Biochemist: A methionine on one of the target's helices lies right in the binding site. The target is an RNA-binding protein from Flavobacteriales, possibly just one domain of it, and the binder is a nanobody.

Target: MSSKNEYTIKDLIQKMLKSYQIEDKVQETELRQSWEKLMGSMIDKHTVQLAIKNEKLYLKVDSPVLRQELSYGKSLIIEKVNDHYGKAVIKDVVLR

Starting nanobody: EVQLVESGGGLVQAGGSLRLSCVASGITSRFLLVAWYRQPPGNERDWVATILFDTEFYADSVKGRFTVSRDNAKNTLYLQMNSLEPEDTATYYCWDFLNSIWGQGTLVTVSS

Predicted complex (target, then binder):
Amino acid sequence: MSSKNEYTIKDLIQKMLKSYQIEDKVQETELRQSWEKLMGSMIDKHTVQLAIKNEKLYLKVDSPVLRQELSYGKSLIIEKVNDHYGKAVIKDVVLR
Amino acid sequence: EVQLVESGGGLVQAGGSLRLSCVASGITSRFLLVAWYRQPPGNERDWVATILFDTEFYADSVKGRFTVSRDNAKNTLYLQMNSLEPEDTATYYCWDFLNSIWGQGTLVTVSS
Repeated sequence: MSSKNEYTIKDLIQKMLKSYQIEDKVQETELRQSWEKLMGSMIDKHTVQLAIKNEKLYLKVDSPVLRQELSYGKSLIIEKVNDHYGKAVIKDVVLR
Repeated sequence: EVQLVESGGGLVQAGGSLRLSCVASGITSRFLLVAWYRQPPGNERDWVATILFDTEFYADSVKGRFTVSRDNAKNTLYLQMNSLEPEDTATYYCWDFLNSIWGQGTLVTVSS
């Protein structure tokens, strides 16, 4: 990171985007570590990927039956995750 | 304030059956995602069965022997345990996703 006073508008935009990516990564890592406590062991075991990007929670679930059932409960998942953080971290859930 | 209370545990011979109950109090919400766990003496808490909406999920070790069900009118979750084995000896807990709460547990002891 440069200590120069000569950041361009492009450089500032790139730093903002990188900061958002870092925030998403930190939240994603913490959520993955807390996933079992929030959703229970069964859902945790079947969640093979979890990612947060642009206020969306992406879940890759290896059980088609479970994936279908979770799709009916997206709003409950959103509420549960946001309550965990005490603020609105995600607005949508994408099931894969 | 939501509380979960398990009951129905006790001593039973191998091959026998028990039905556990978990009664929720304090709210009128449906059991949307609820689970049974068990903690064998000296061991970690293990997942047993889950109801998510209308779909039941079971751990391999209990599949075919245990049945989870619920009665929303009574705010009660059930675990029917058949063909019990000594390895099923544990304190059984219910867990509710919506409120993130556990019951106090009910002890099941299966003698050989």

What surrounds that methionine?

Structural biologist: The target's Met42 meets the binder's Trp47, Thr50 and Phe57, numbering sequentially along each chain rather than by an antibody scheme. The site is mostly helical, running from Lys37 to Ile43 and from Ser63 to Lys80. All structures and binding outcomes here are predictions, with no measured affinities behind them.

Biochemist: Would S100N, in CDR3, make the binder hold on more firmly?

Structural biologist: No, about as firmly as before, by prediction. Ser100 hydrogen-bonds to the target's Lys80, whereas asparagine only grazes Lys37 and Lys80. The binder's Trp95 also loses contact with Leu38. The starting design seems to tolerate both losses, and we keep it.

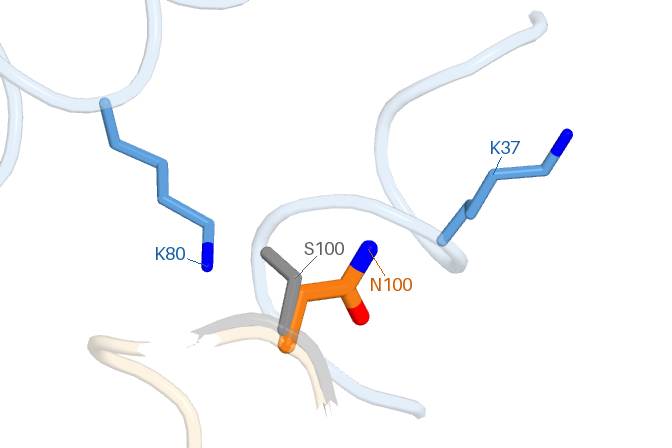
S100N near target Lys37 and Lys80, with the old side chain gray, the new one orange and target residues blue. Throughout, dashed lines are the polar contacts of just the one model drawn; the description keeps to bonds found in a majority of the models.

Biochemist: Does F31L/L52A/T55S improve the fit?

Structural biologist: No, predicted binding worsens greatly, and no reliable pose emerges. In CDR2, Leu52 originally rests against the target's Glu69 and Thr55 hydrogen-bonds to it, while Phe31 in CDR1 has no steady contact. The three mutations come together, so none can be singled out.

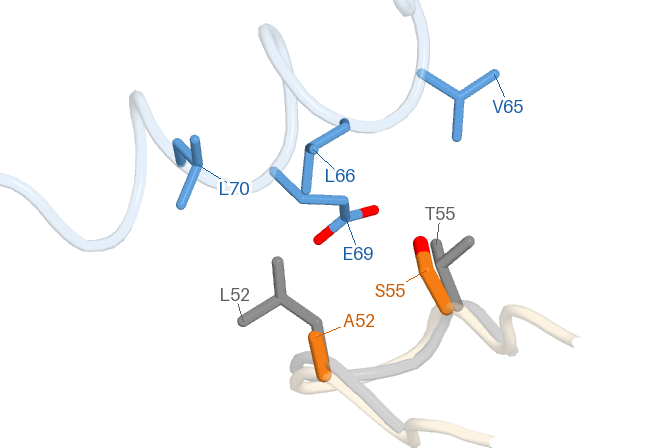
L52A and T55S laid onto the earlier pose, near target Leu66 and Glu69.

Biochemist: If we introduce F97D, should we expect improvement?

Structural biologist: No, expect a steep decline, with no dependable pose. Phe97 in CDR3 lies against the target's Leu38, Met39 and Lys80, and its backbone hydrogen-bonds to that lysine. Aspartate might pair with a lysine, but it probably puts a charge where nonpolar surface needs covering.

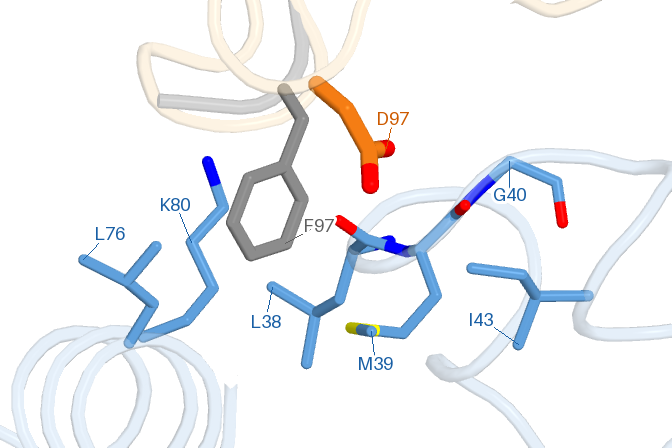
F97D laid onto the earlier pose, near target Leu38, Met39 and Lys80.

Biochemist: Would W95H give a firmer hold?

Structural biologist: No, the predicted hold is far weaker and the pose uncertain. Trp95 in CDR3 spreads across the target's Leu38, Met39 and Gly40. Glycine leaves the backbone exposed to a broad, flat ring, and the smaller, more polar histidine presumably covers too little.

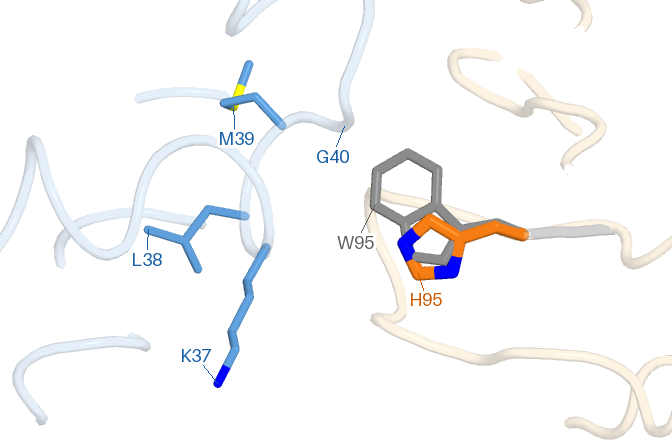
W95H laid onto the earlier pose, near target Leu38, Met39 and Gly40.

Biochemist: Does F53N/F57W/L98I improve complementarity?

Structural biologist: No, modelled binding is much worse, without a settled pose. In the starting design, Phe53 meets the target's Tyr72 and Gly73, Phe57 nestles against Met42, Val65 and Leu66, and Leu98 brushes Leu76 and Lys80. Losing one ring or enlarging the other could hurt, but this variant cannot separate the causes.

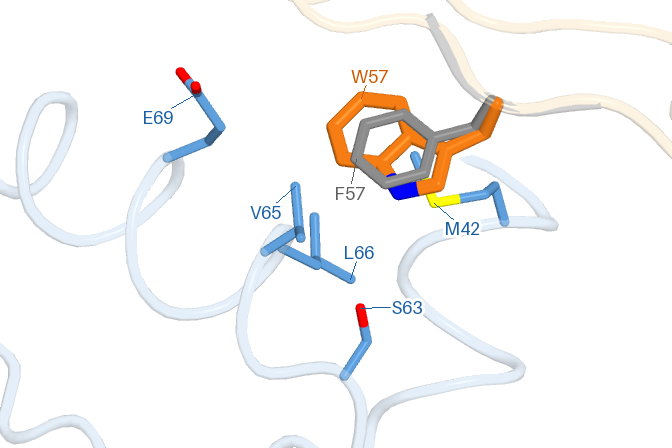
F57W laid onto the earlier pose, near target Met42, Val65 and Leu66.

Biochemist: Should we expect a gain from L32V/L33I/F57M?

Structural biologist: No, expect a decline, and the pose is unreliable. In CDR1, Leu32 normally contacts the target's Leu76, while Leu33 skims Met39 and Ile43. All three replacements stay hydrophobic, so shape may matter here, including that of the Phe57 ring.

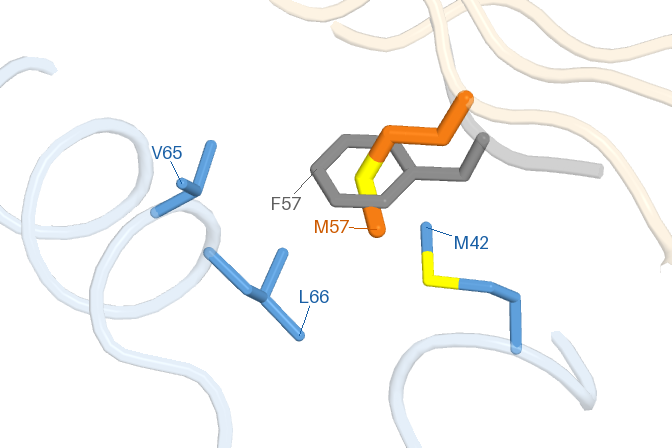
F57M near target Met42, Val65 and Leu66.

Biochemist: Would L98F tighten the grip?

Structural biologist: No, the computed grip is far weaker, with no convincing pose. Leu98 makes only glancing contact with the target's Leu76 and Lys80, which hardly explains such a loss. A rigid ring might disturb the CDR3 loop.

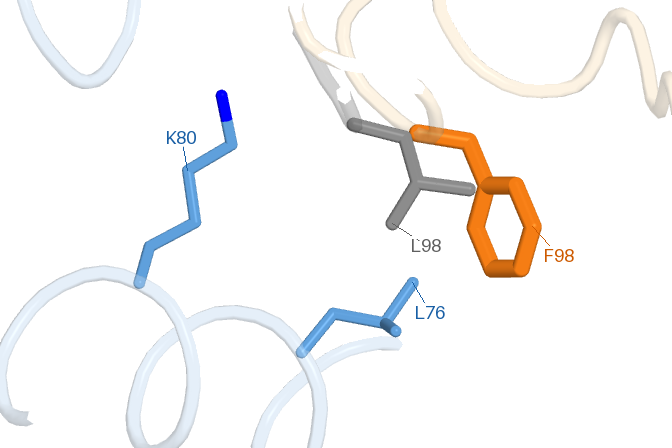
L98F near target Leu76 and Lys80.

Biochemist: Does L32E make for a better interface?

Structural biologist: No, predicted binding falls sharply and the binder has no clear placement. Leu32 and the target's Leu76 form a nonpolar pair, and glutamate there would probably shed water without finding a compensating partner. The starting sequence remains the best design so far.

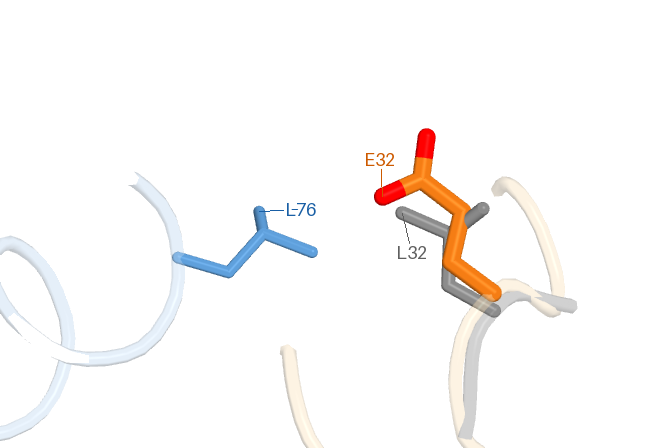
L32E near target Leu76.

Biochemist: If we introduce L52A/D54S/T55S, should the binder improve?

Structural biologist: Yes, a large improvement is expected, and this becomes the best design so far. Asp54 has no steady contact, but Ser54 hydrogen-bonds to the target's Glu69 through both backbone and side chain. Ser55 does likewise, adding a backbone bond that Thr55 lacks, while Ala52 only brushes Leu66 and Glu69. Elsewhere, Phe53 reaches Leu76, and the Leu98 backbone bonds to Lys80.

Biochemist: How does that square with F31L/L52A/T55S?

Structural biologist: This variant keeps Phe31 and replaces Asp54, and either difference could matter. Swapping a negative charge near Glu69 for a hydrogen-bond donor is a plausible explanation, but D54S never appears alone.

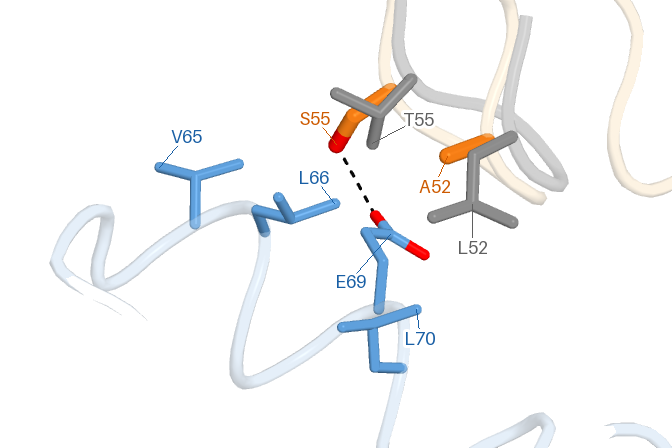
T55S and L52A near target Leu66 and Glu69.

Biochemist: On this new background, would S100N hold the target more firmly?

Structural biologist: No, far less firmly in the prediction, with no trustworthy pose. Ser100 again gives up its hydrogen bond to the target's Lys80. The same mutation is neutral in the starting design, and the contacts don't explain the difference.

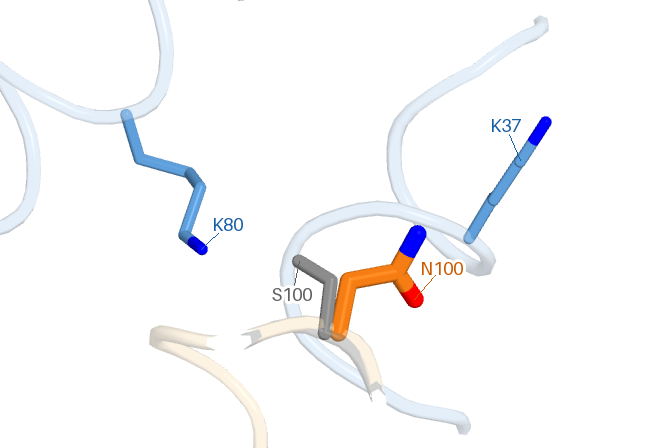
S100N laid onto the earlier pose, near target Lys37 and Lys80.

Biochemist: Does T50I improve the fit?

Structural biologist: No, modelled binding worsens greatly and the pose is undefined. Thr50 in CDR2 touches the target's Met42. Isoleucine sounds a good partner for methionine, but its extra bulk may not fit where Trp47 and Phe57 also gather.

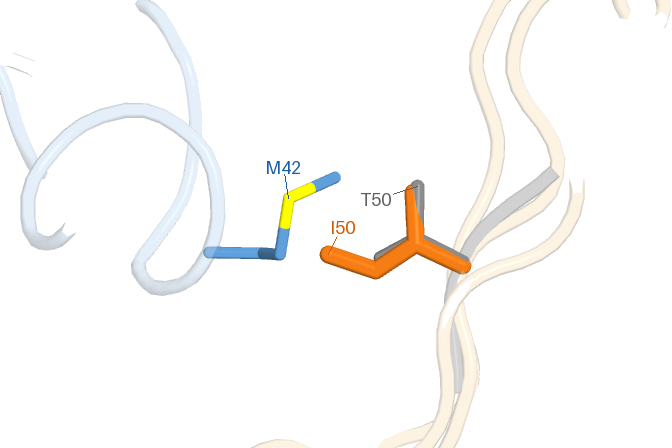
T50I laid onto the earlier pose, near target Met42.

Biochemist: Should we expect L33F/V34M/S100N to help?

Structural biologist: No, expect a large decline, with no credible pose. In the best design so far, Leu33 sits against the target's Ile43, Val34 has no steady contact, and Ser100 bonds to Lys80. S100N alone already does badly on this background, so we learn little about the larger CDR1 side chains.

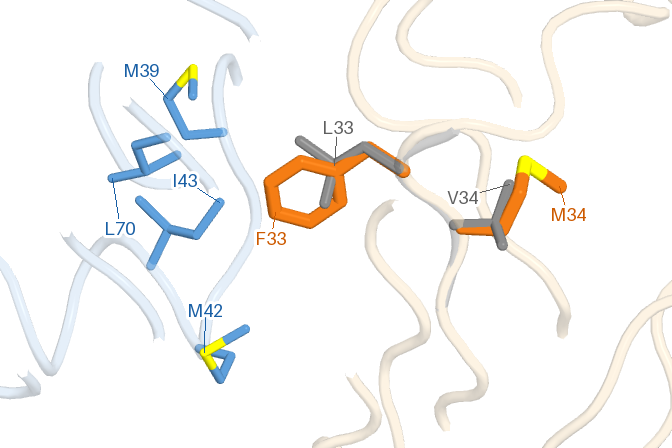
L33F and V34M laid onto the earlier pose, near target Met39, Met42 and Ile43.

Biochemist: Would L33Y/S54H/F57K strengthen the hold?

Structural biologist: No, it is predicted to be much weaker, and the placement is uncertain. The variant enlarges the side chain facing the target's Ile43, removes a serine that bonds to Glu69, and offers a charge to nonpolar Met42, Val65 and Leu66. Any of these could be responsible.

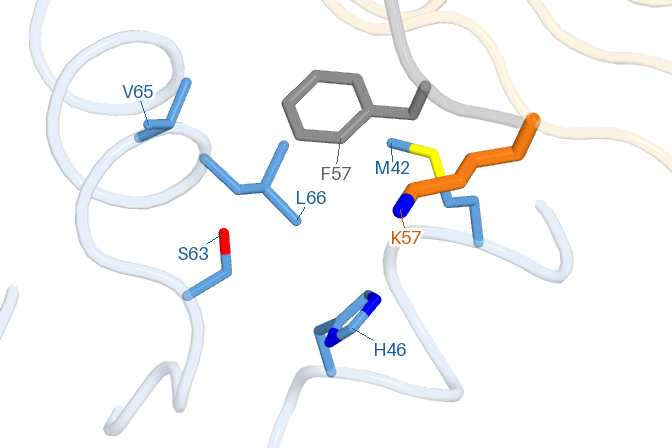
F57K near target Met42, Val65 and Leu66.

Biochemist: Does A52S improve complementarity?

Structural biologist: No, predicted binding worsens. Ala52 scarcely meets the target's Glu69, whereas serine presses against it and hydrogen-bonds to it, and the Phe53 backbone adds another bond. However, Phe53 and Phe97 both lose Leu76, and framework Tyr37 loses its packing against Ser41. The polar gains seem to cost more in packing than they return.

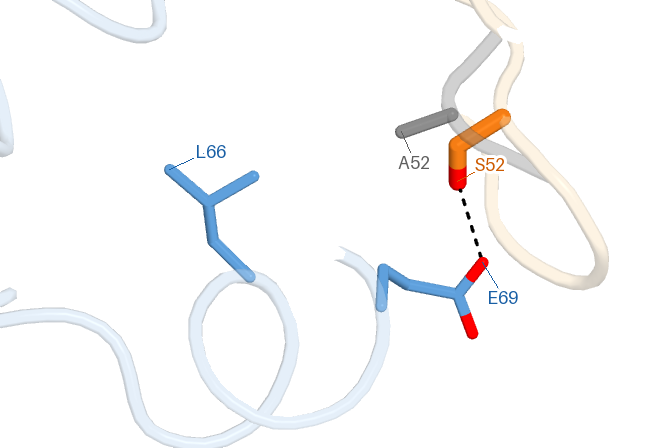
A52S near target Leu66 and Glu69.

Biochemist: If we introduce F53W, should we expect a better binder?

Structural biologist: Yes, improvement is expected, making this the best design so far. Phe53 contacts the target's Glu69, Gly73 and Leu76; tryptophan keeps the first two and trades Leu76 for Tyr72. Its broader ring probably suits the flat patch that glycine leaves on the helix, with an aromatic neighbor alongside.

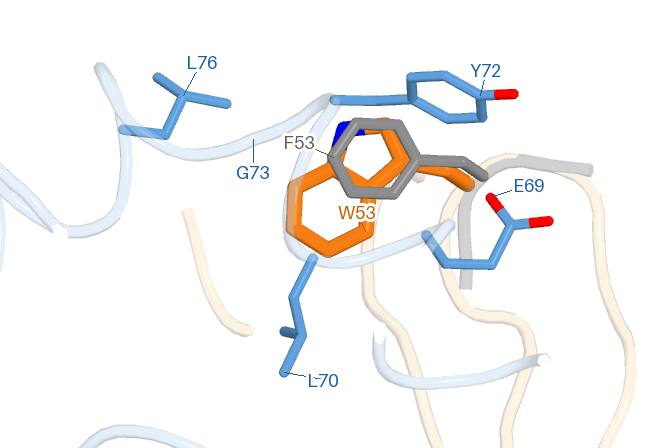
F53W near target Glu69, Tyr72, Gly73 and Leu76.

Biochemist: Would S54A/S55L/W95Q make it hold more firmly?

Structural biologist: No, far less firmly, by prediction. Ala54 retains only the backbone bond to the target's Glu69, and Leu55 leans on Val65 and Glu69 without hydrogen bonding. Gln95 merely grazes Lys37, abandoning the patch that tryptophan covers. Phe97 loses Leu76 and Lys80, and Leu98 its bond to Lys80. New contacts from Leu33 to Met39, and from Trp53 to Leu70 and Leu76, apparently cannot compensate, though no single mutation can be blamed.

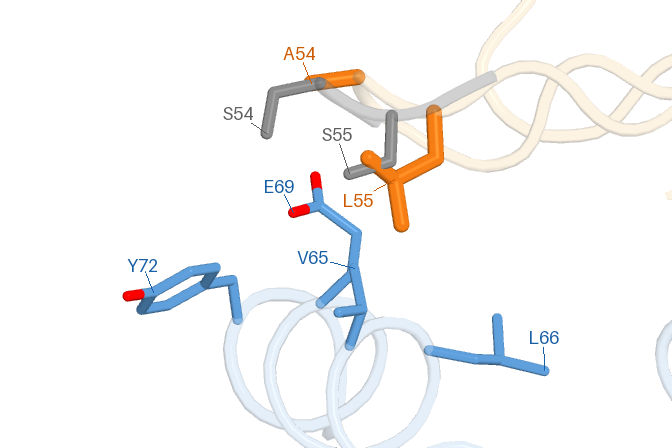
S55L and S54A near target Val65 and Glu69.

Biochemist: Which design is best overall?

Structural biologist: The one carrying L52A/F53W/D54S/T55S, all in CDR2. Its predicted binding is far better than the start's, and its interface is modelled with confidence.

Final nanobody: EVQLVESGGGLVQAGGSLRLSCVASGITSRFLLVAWYRQPPGNERDWVATIAWSSEFYADSVKGRFTVSRDNAKNTLYLQMNSLEPEDTATYYCWDFLNSIWGQGTLVTVSS

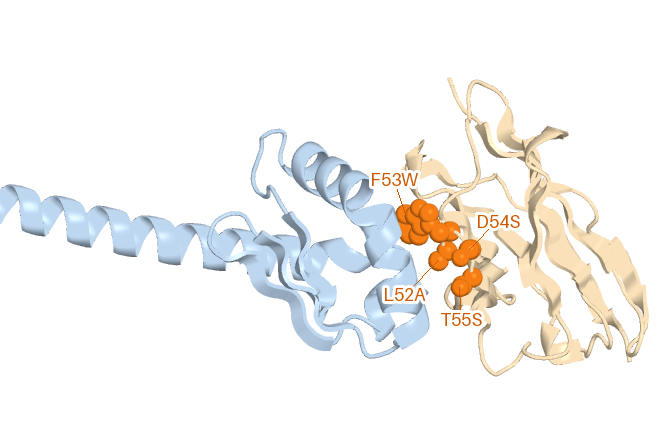
The final complex, with the target pale blue, the binder pale orange and side chains that differ from the start as orange spheres.

Biochemist: So what does this target want from a binder?

Structural biologist: The predictions favor small hydrogen-bond donors beside the target's Glu69, as Ser54 and Ser55 provide, with alanine rather than serine at binder position 52. They favor aromatic cover nearby: Trp53 over Tyr72 and Gly73, Trp95 over Leu38, Met39 and Gly40, Phe97 against Met39 and Leu76, and Phe57 against Met42, Val65 and Leu66, though position 57 is never varied alone.

The target's Met42 also takes the compact Thr50 and framework Trp47, Ile43 takes Leu33, and Ser41 hydrogen-bonds to Tyr37. Lys80 is held by Ser100 and the backbones of Phe97 and Leu98. The predictions argue against acidic residues at binder positions 32 and 97, extra bulk at 50 and 98, a smaller side chain at 95, and added hydrogen bonds that come at the expense of packing.